The target was a KOW domain-containing protein from Eubacteriales: MDIGDRVTITNYGHIDNKNVRSRDKGTIVDIVEFKGMYSICVEVDRHIKGHNGNGRGKDGHCVWVSPKTLALEVKKDNKKKRYE

The starting nanobody, numbered sequentially along its chain: QVQLVESGGGLVQAGDSLRLSCAASGRTDGFSLQGWFRQALGKEREFVAVIFWSDGNTYYTDSVKGRFTISRDNAKNTVYLQMNSLKPEDTAVYYCARPGGGAFGFGDALSAYDYWGQGTQVTVSS

A model of the two together, with the target as the first chain:
């Protein structure tokens, strides 16, 4: 997972925003790692009454989630990346 | 900008418990995590514990594992540090802190944190 990747919110794990729904789509705008634990800031396409990702994303659209709540969109690009 | 205020410090005896609070006001959302640090007289400020906003995962420095618990109450914009089985070595000023954006890979480093409270003194007598 990288900043700029397209993702879909799954109904997996806790999400600290009551307006996010399963299958919402968004873009990763920030990643924080500490001791092998990751937190991912997603800018959701739909307005979710969220935050602005501490300035990294569009206000009202952002939420911090664990990687387990996300599915990467499968893209046809020349990088041929594999994600687990 | 966020303002952080610690409370709940005091003078206690070894073996006692104490709960610190870190109340956030102003811009309280958008942060990936919050940490607790402490600074004993004549020593450098050191990492104690962290909680992630995304999933509530926590990490503790070895000297407090099993004795301290970090938790949060989003409705109150407050993060807690429950300190059990206190020892004289826990005597310090305790600080809560929140990172700036992009604090990748350095959650125990002081330089990763832009926003700090004023601190609350915890004194543990033998």
């Amino acid at each position: 997972m990288d900043i700029g990747d397209r993702v879909t919110i799954t109904n997996y794990g806790h999400i600290d925003n009551k307006n996010v729904r399963s299958r919402d789509k968004g873009t990763i705008v920030d990643i924080v790692e500490f001791k092998g634990m990751y937190s991912i800031c997603v800018e959701v396409d739909r307005h979710i009454k969220g935050h602005n990702g501490n300035g990294r994303g569009k206000d009202g659209h952002c939420v911090w989630v664990s990687p387990k709540t996300l599915a990467l969109e499968v893209k046809k690009d020349n990088k041929k990346k594999r994600y687990e | 900008q966020v303002q952080l205020v610690e409370s709940g410090g005091g003078l206690v005896q070894a073996g006692d418990s104490l709960r610190l609070s870190c109340a956030a006001s102003g811009r309280t959302d958008g942060f990936s995590l919050q940490g607790w640090f402490r600074q004993a007289l004549g020593k450098e400020r050191e990492f104690v514990a962290v909680i992630f906003w995304s999933d509530g995962n926590t990490y503790y420095t070895d000297s407090v594992k099993g004795r301290f618990t970090i938790s949060r109450d989003n409705a109150k914009n407050t993060v807690y540090l429950q300190m059990n089985s206190l020892k004289p070595e826990d005597t310090a000023v305790y600080y809560c802190a929140r990172p700036g954006g992009g604090a990748f890979g350095f959650g125990d480093a002081l330089s990763a944190y832009d926003y700090w409270g004023q601190g609350t003194q915890v004194t543990v007598s033998s």

Every structure and binding outcome here was predicted by computer, and none was measured.

## Mutant 1: positions 106 and 108

Phe106Tyr and Asp108Trp, both in CDR3, left the nanobody about level with the start in silico. Tryptophan gave up the aspartate's salt bridge to target Lys35 but still lay against target Phe34, while position 106 only grazed the surface with either ring. The starting design remained the incumbent.

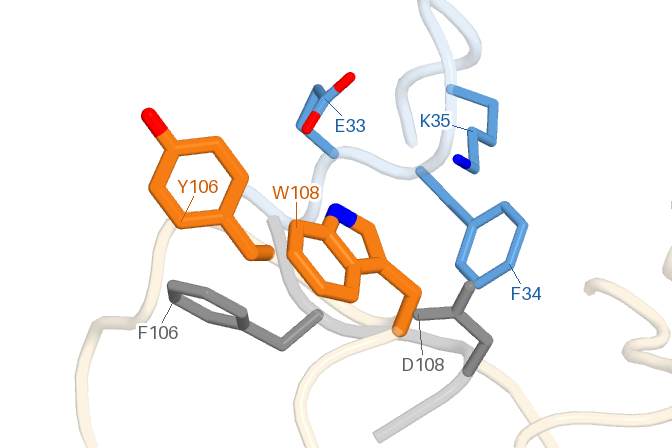
Asp108Trp and Phe106Tyr, with old side chains in gray, new ones in orange and target Glu33, Phe34 and Lys35 in blue. These views use one predicted model apiece and draw its polar contacts as dashes; the text follows the consensus of the predictions, so the two can differ.

## Mutant 2: position 59

With Tyr59Trp in CDR2, the mutant outperformed the incumbent in silico and replaced it. Both rings rested on target Phe34, Lys35 and Met37, but the larger indole may have covered this mostly greasy patch better. New contacts also appeared: binder Phe31 met target Asn54, and binder Gly107 and Asp108 hydrogen-bonded to the target backbone at Glu33 and Lys35, respectively.

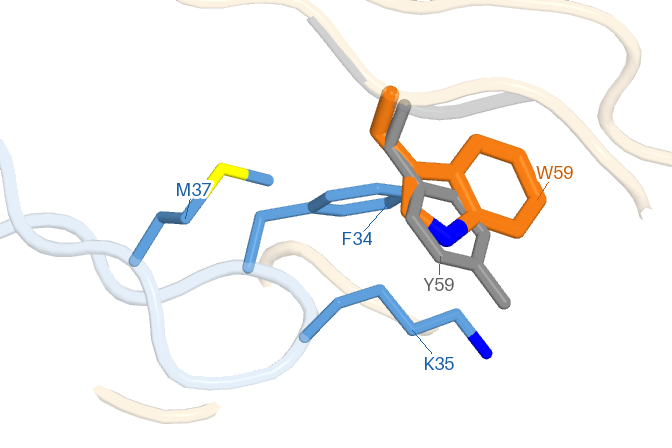
Tyr59Trp beside target Phe34, Lys35 and Met37.

## Mutant 3: positions 29, 32 and 104

Asp29Ser and Ser32Ala in CDR1, plus Phe104Tyr in CDR3, made little computed difference and were dropped. Serine loosened the contact with target His51, alanine stayed against target Val32 and Trp64, and tyrosine added a backbone hydrogen bond to target Ile31. Small gains and losses may have cancelled.

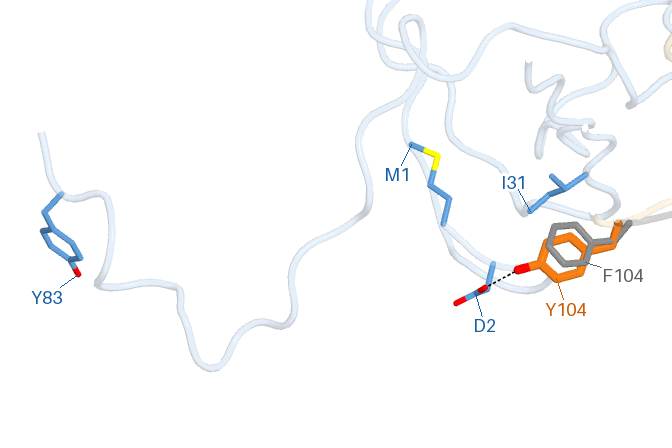
Phe104Tyr with target Met1, Asp2, Ile31 and Tyr83.

## Mutant 4: positions 31, 52 and 100

Combining Phe31Lys, Phe52Tyr and Gly100Arg, one in each CDR, gave a mutant that badly underperformed in silico. In the incumbent, Phe31 and Gly100 had contacted target Asn54, and Phe52 had sat against target Phe34, Met37 and Ser39. The mutant could not be placed reliably, so no new contacts could explain the drop.

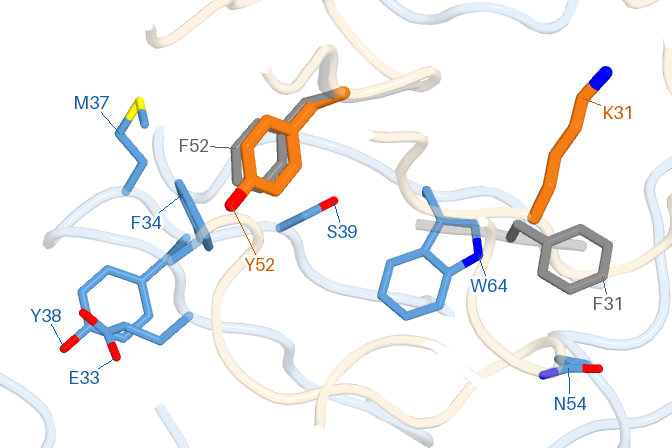
Phe52Tyr and Phe31Lys laid onto the incumbent's pose, with target Phe34, Met37, Ser39 and Asn54.

## Mutant 5: position 52

Phe52Val, alone in CDR2, underperformed the incumbent in silico. Valine still reached target Met37 but no longer Phe34 or Ser39, and CDR1 lost contact with target Asn54. The short side chain probably underfilled the site, a cost that a new hydrogen bond from binder Trp53 to target Asp16 did not offset.

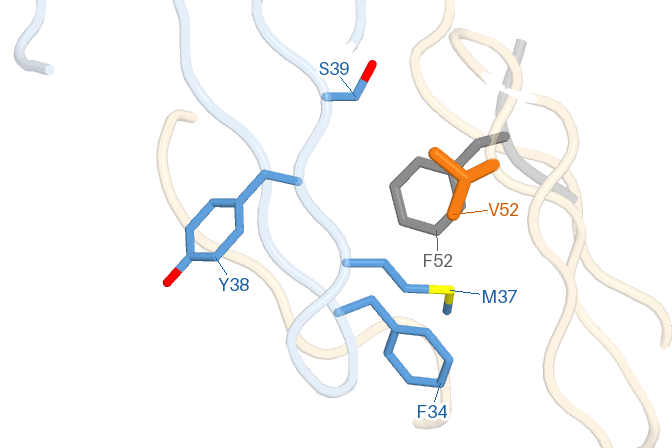
Phe52Val among target Phe34, Met37, Tyr38 and Ser39.

## Mutant 6: positions 54 and 107

Ser54Trp in CDR2 and Gly107Phe in CDR3 together underperformed by a wide margin in silico. Tryptophan lay along target Trp64, Val65 and Ser66 without the serine's hydrogen bond to target Ser39. Phenylalanine touched target Val32 and Phe34 but lost the glycine's backbone bond to target Glu33. Either bulky residue could have disturbed a close fit.

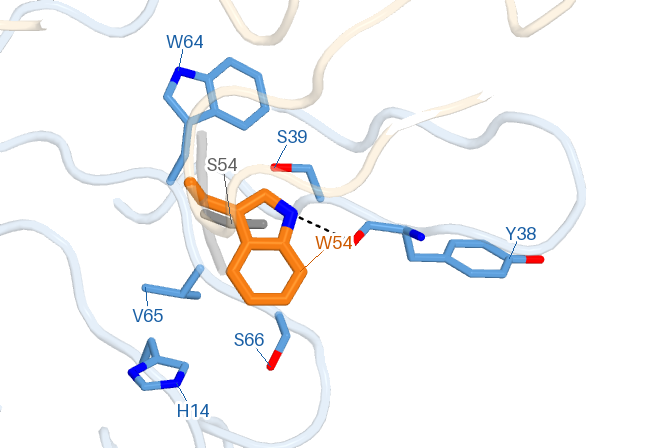
Ser54Trp near target Ser39, Trp64, Val65 and Ser66.

## Mutant 7: positions 27, 104 and 107

In silico, the incumbent far outperformed a mutant carrying Arg27Asn, Phe104Leu and Gly107Leu. In CDR1, asparagine lost the arginine's hydrogen bond to target Asn52. The leucines found hydrophobic partners in target Ile31, Val32 and Phe34, yet CDR3's hydrogen bonds to target Glu33 and Lys35 disappeared. Greasy contact was apparently a poor substitute.

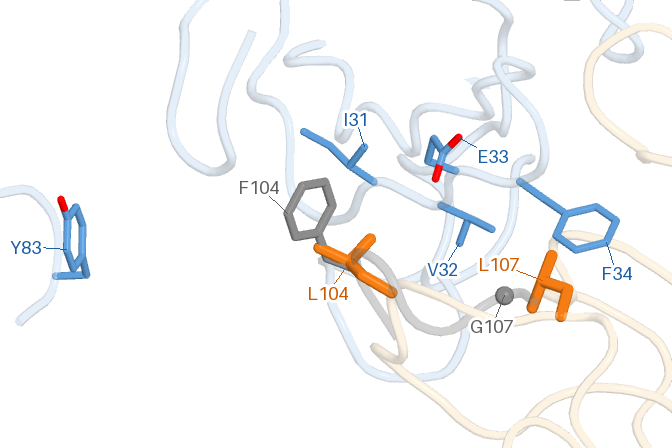
Phe104Leu and Gly107Leu along target Ile31, Val32, Glu33 and Phe34.

## Mutant 8: positions 31 and 55

Phe31Met in CDR1 with Asp55Leu in CDR2 underperformed heavily in silico. Leucine sat closer to target His14 and Ser66 than aspartate had, but methionine left target Asn54 and only brushed Trp64. Hydrogen bonds to target Asn54, Ser39 and Glu33 also vanished, suggesting a disturbance across all three loops.

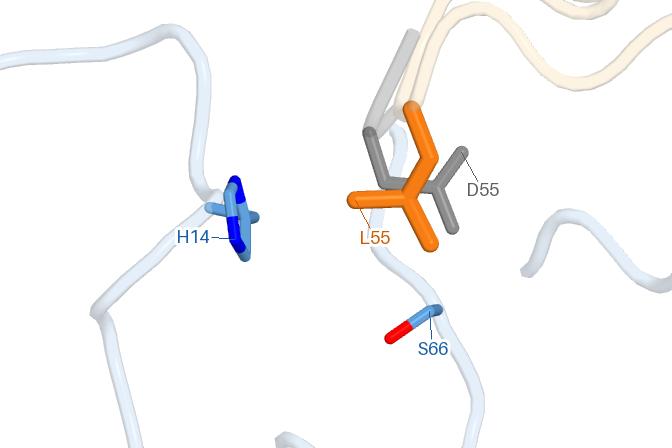
Asp55Leu next to target His14 and Ser66.

## Mutant 9: position 52

On its own, Phe52Tyr greatly underperformed the incumbent in silico. Tyrosine gained a hydrogen bond to the backbone of target Phe34, but binder Trp59 and Asp108 came away from that residue, and binder Gly107 lost its bond to target Glu33. A buried hydroxyl needs a partner, and accommodating this one may have displaced its neighbours.

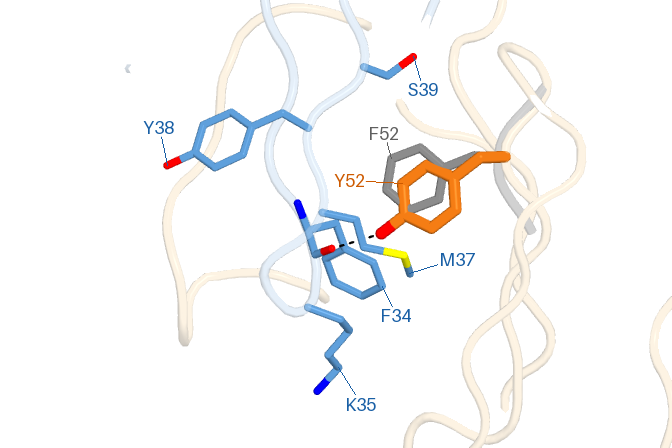
Phe52Tyr with target Phe34, Lys35, Met37 and Ser39.

## Mutant 10: positions 29 and 59

Pairing Asp29Phe with the reversion Trp59Tyr produced a mutant that underperformed sharply in silico. Phenylalanine only skimmed target His51, where aspartate had fitted closely. Tyrosine kept the tryptophan's partners, but CDR3's hydrogen bonds to target Glu33 and Lys35 were lost. Those bonds had arrived with binder Trp59, suggesting that it helped seat the loop.

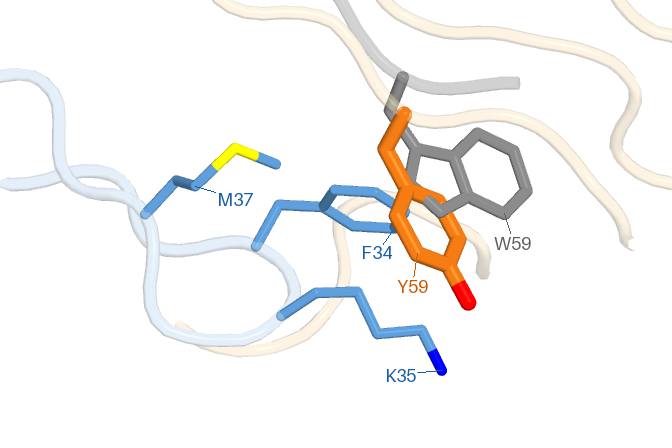
Trp59Tyr beside target Phe34, Lys35 and Met37.

## Mutant 11: position 55

Asp55Glu roughly matched the incumbent in silico and was not kept. The longer side chain reached target Ser66 with a hydrogen bond and target Lys68 with a salt bridge. Perhaps offsetting this, binder Ser54 lost its bond to target Ser39, and binder Phe104 its packing against target Ile31.

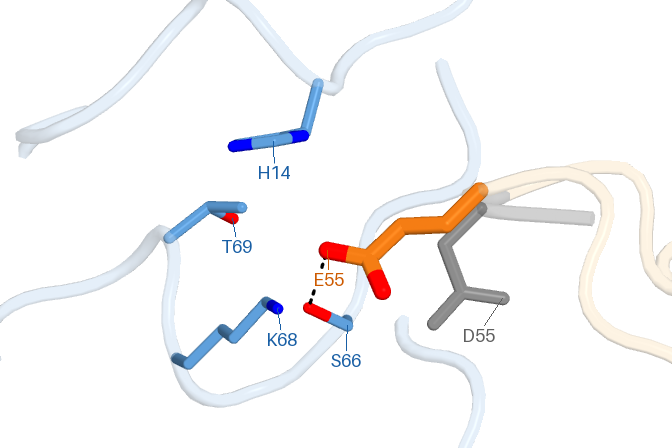
Asp55Glu near target His14, Ser66 and Lys68.

## Mutant 12: positions 31 and 108

A mutant with Phe31Leu and Asp108Ala underperformed severely in silico. Alanine removed a negative charge close to target Glu33, plausibly a relief, but also gave up the packing and hydrogen bond at target Lys35. Leucine, like methionine earlier, lost target Asn54. The two costs could not be separated.

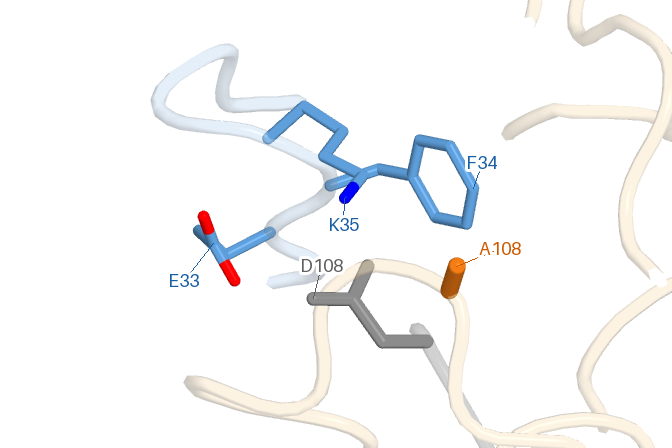
Asp108Ala with target Glu33, Phe34 and Lys35.

## Mutant 13: positions 57, 100 and 107

Asn57Phe in CDR2, joined by Gly100Glu and Gly107Tyr in CDR3, left the incumbent far ahead in silico. The asparagine had only grazed target Met37, whereas the glycines had made backbone hydrogen bonds to target Asn54 and Glu33. No dependable pose emerged, so it is only a guess that CDR3 needed glycine's small size or flexibility.

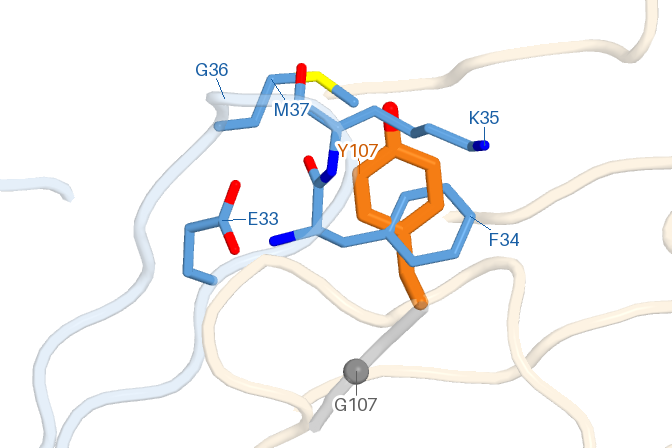
Gly107Tyr laid onto the incumbent's pose, near target Glu33, Phe34 and Lys35.

## Mutant 14: positions 52 and 53

The adjacent CDR2 edits Phe52Leu and Trp53Gly outperformed the incumbent in silico, and both were carried forward. Leucine kept target Met37 and traded Phe34 and Ser39 for Tyr38, while glycine removed a large ring that had hardly reached target Asp16.

CDR1 changed partners too. Its Gly30 and Phe31 let go of target Asn54, its Ser32 backbone bonded to target Ser39, and its Leu33 settled on target Val32 and Phe34. A slimmer CDR2 may have let the loops reseat, though neither edit was tested alone.

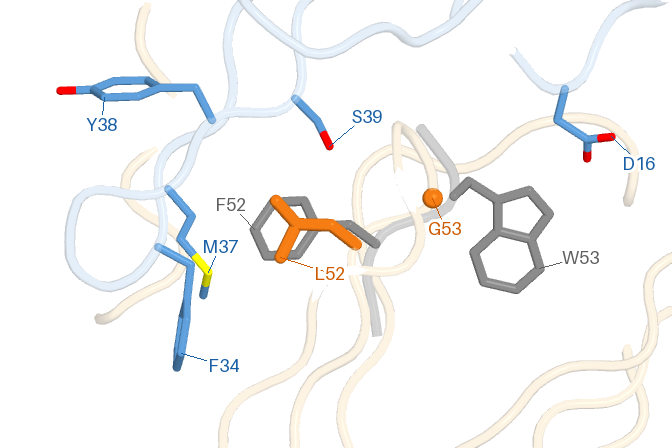
Phe52Leu and Trp53Gly with target Asp16, Phe34, Met37, Tyr38 and Ser39.

## Mutant 15: positions 104, 105 and 108

Carrying Phe104Tyr, Gly105Lys and Asp108Thr in CDR3, this mutant outperformed the incumbent in silico and took its place. Tyrosine stayed against target Ile31, its backbone now bonding to target Asp30 instead. Lysine preserved the glycine's backbone bonds to target Ile31 and Glu33. Threonine lost the aspartate's hydrogen bond but rested on target Phe34 and Lys35. Shedding the charge near target Glu33 while touching Lys35, which alanine had not managed, may have contributed.

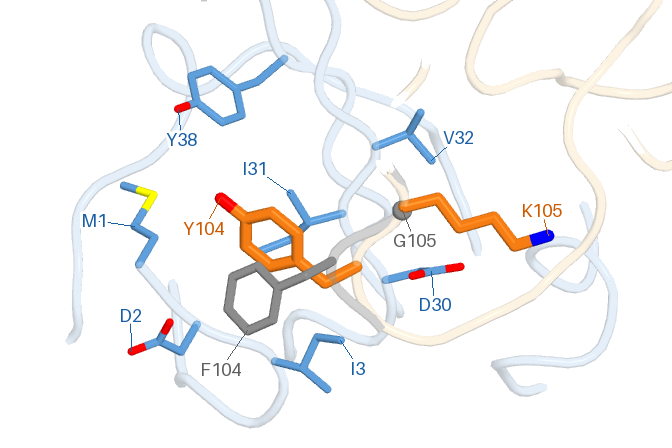
Phe104Tyr and Gly105Lys beside target Asp30, Ile31 and Val32.

## Mutant 16: position 54

Ser54Leu underperformed the incumbent by a large margin in silico. Serine had been tucked against target Ser39 and Val65, hydrogen-bonding to Ser39 and the backbone of Tyr38. With leucine, no reliable pose was found. Since Asp55Glu had lost the Ser39 bond at little net cost, crowding may have mattered as well as the missing hydroxyl.

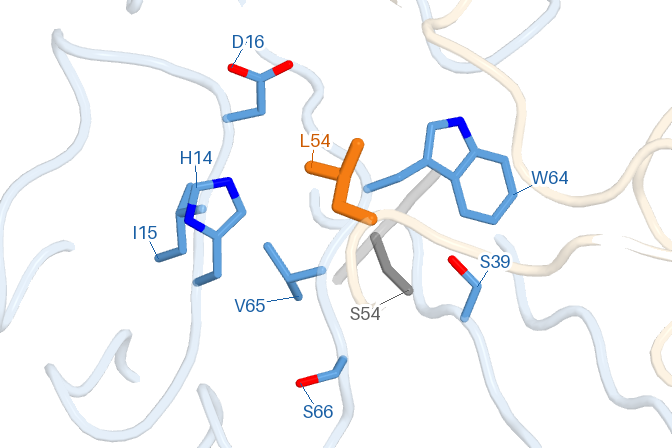
Ser54Leu among target Ser39, Trp64, Val65 and Ser66.

## What the predictions favored

Mutant 15 was the overall best and far outperformed the start in silico. Its sequence: QVQLVESGGGLVQAGDSLRLSCAASGRTDGFSLQGWFRQALGKEREFVAVILGSDGNTWYTDSVKGRFTISRDNAKNTVYLQMNSLKPEDTAVYYCARPGGGAYKFGTALSAYDYWGQGTQVTVSS

It carried Phe52Leu, Trp53Gly, Tyr59Trp, Phe104Tyr, Gly105Lys and Asp108Thr, and its interface was predicted with confidence.

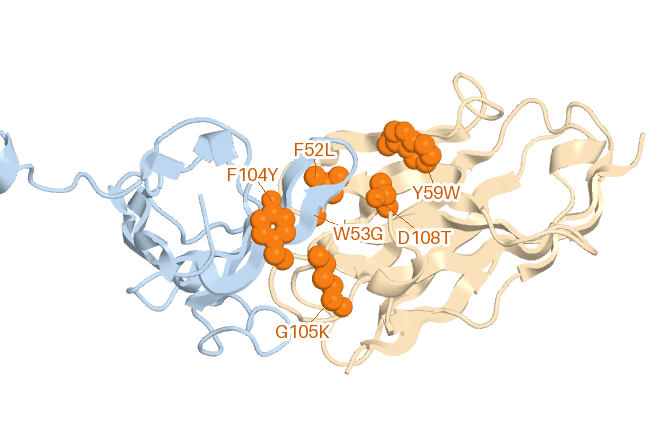
The final complex, with the target in pale blue, the binder in pale orange and side chains that differ from the start as orange spheres.

The predictions favored hydrophobic cover for target Phe34, supplied by binder Leu33, Phe47, Val50 and Trp59. Tryptophan at 59 was the only improvement traced to a single edit. Nearby, they favored binder Leu52 against target Met37 and Tyr38 when paired with Gly53, and a small, polar serine at 54 beside target Ser39.

In CDR3, they favored backbone hydrogen bonds from positions 104, 105 and 107 to the target strand spanning Asp30 to Glu33. Binder position 105 accepted lysine, and 108 a neutral threonine against target Phe34 and Lys35.

The clearest things to avoid in the binder were valine or tyrosine at 52 and bulk at 54. Every mutant that replaced its Gly107 or Phe31 also had much poorer predicted binding, though always alongside other edits, so keeping both was the safer choice.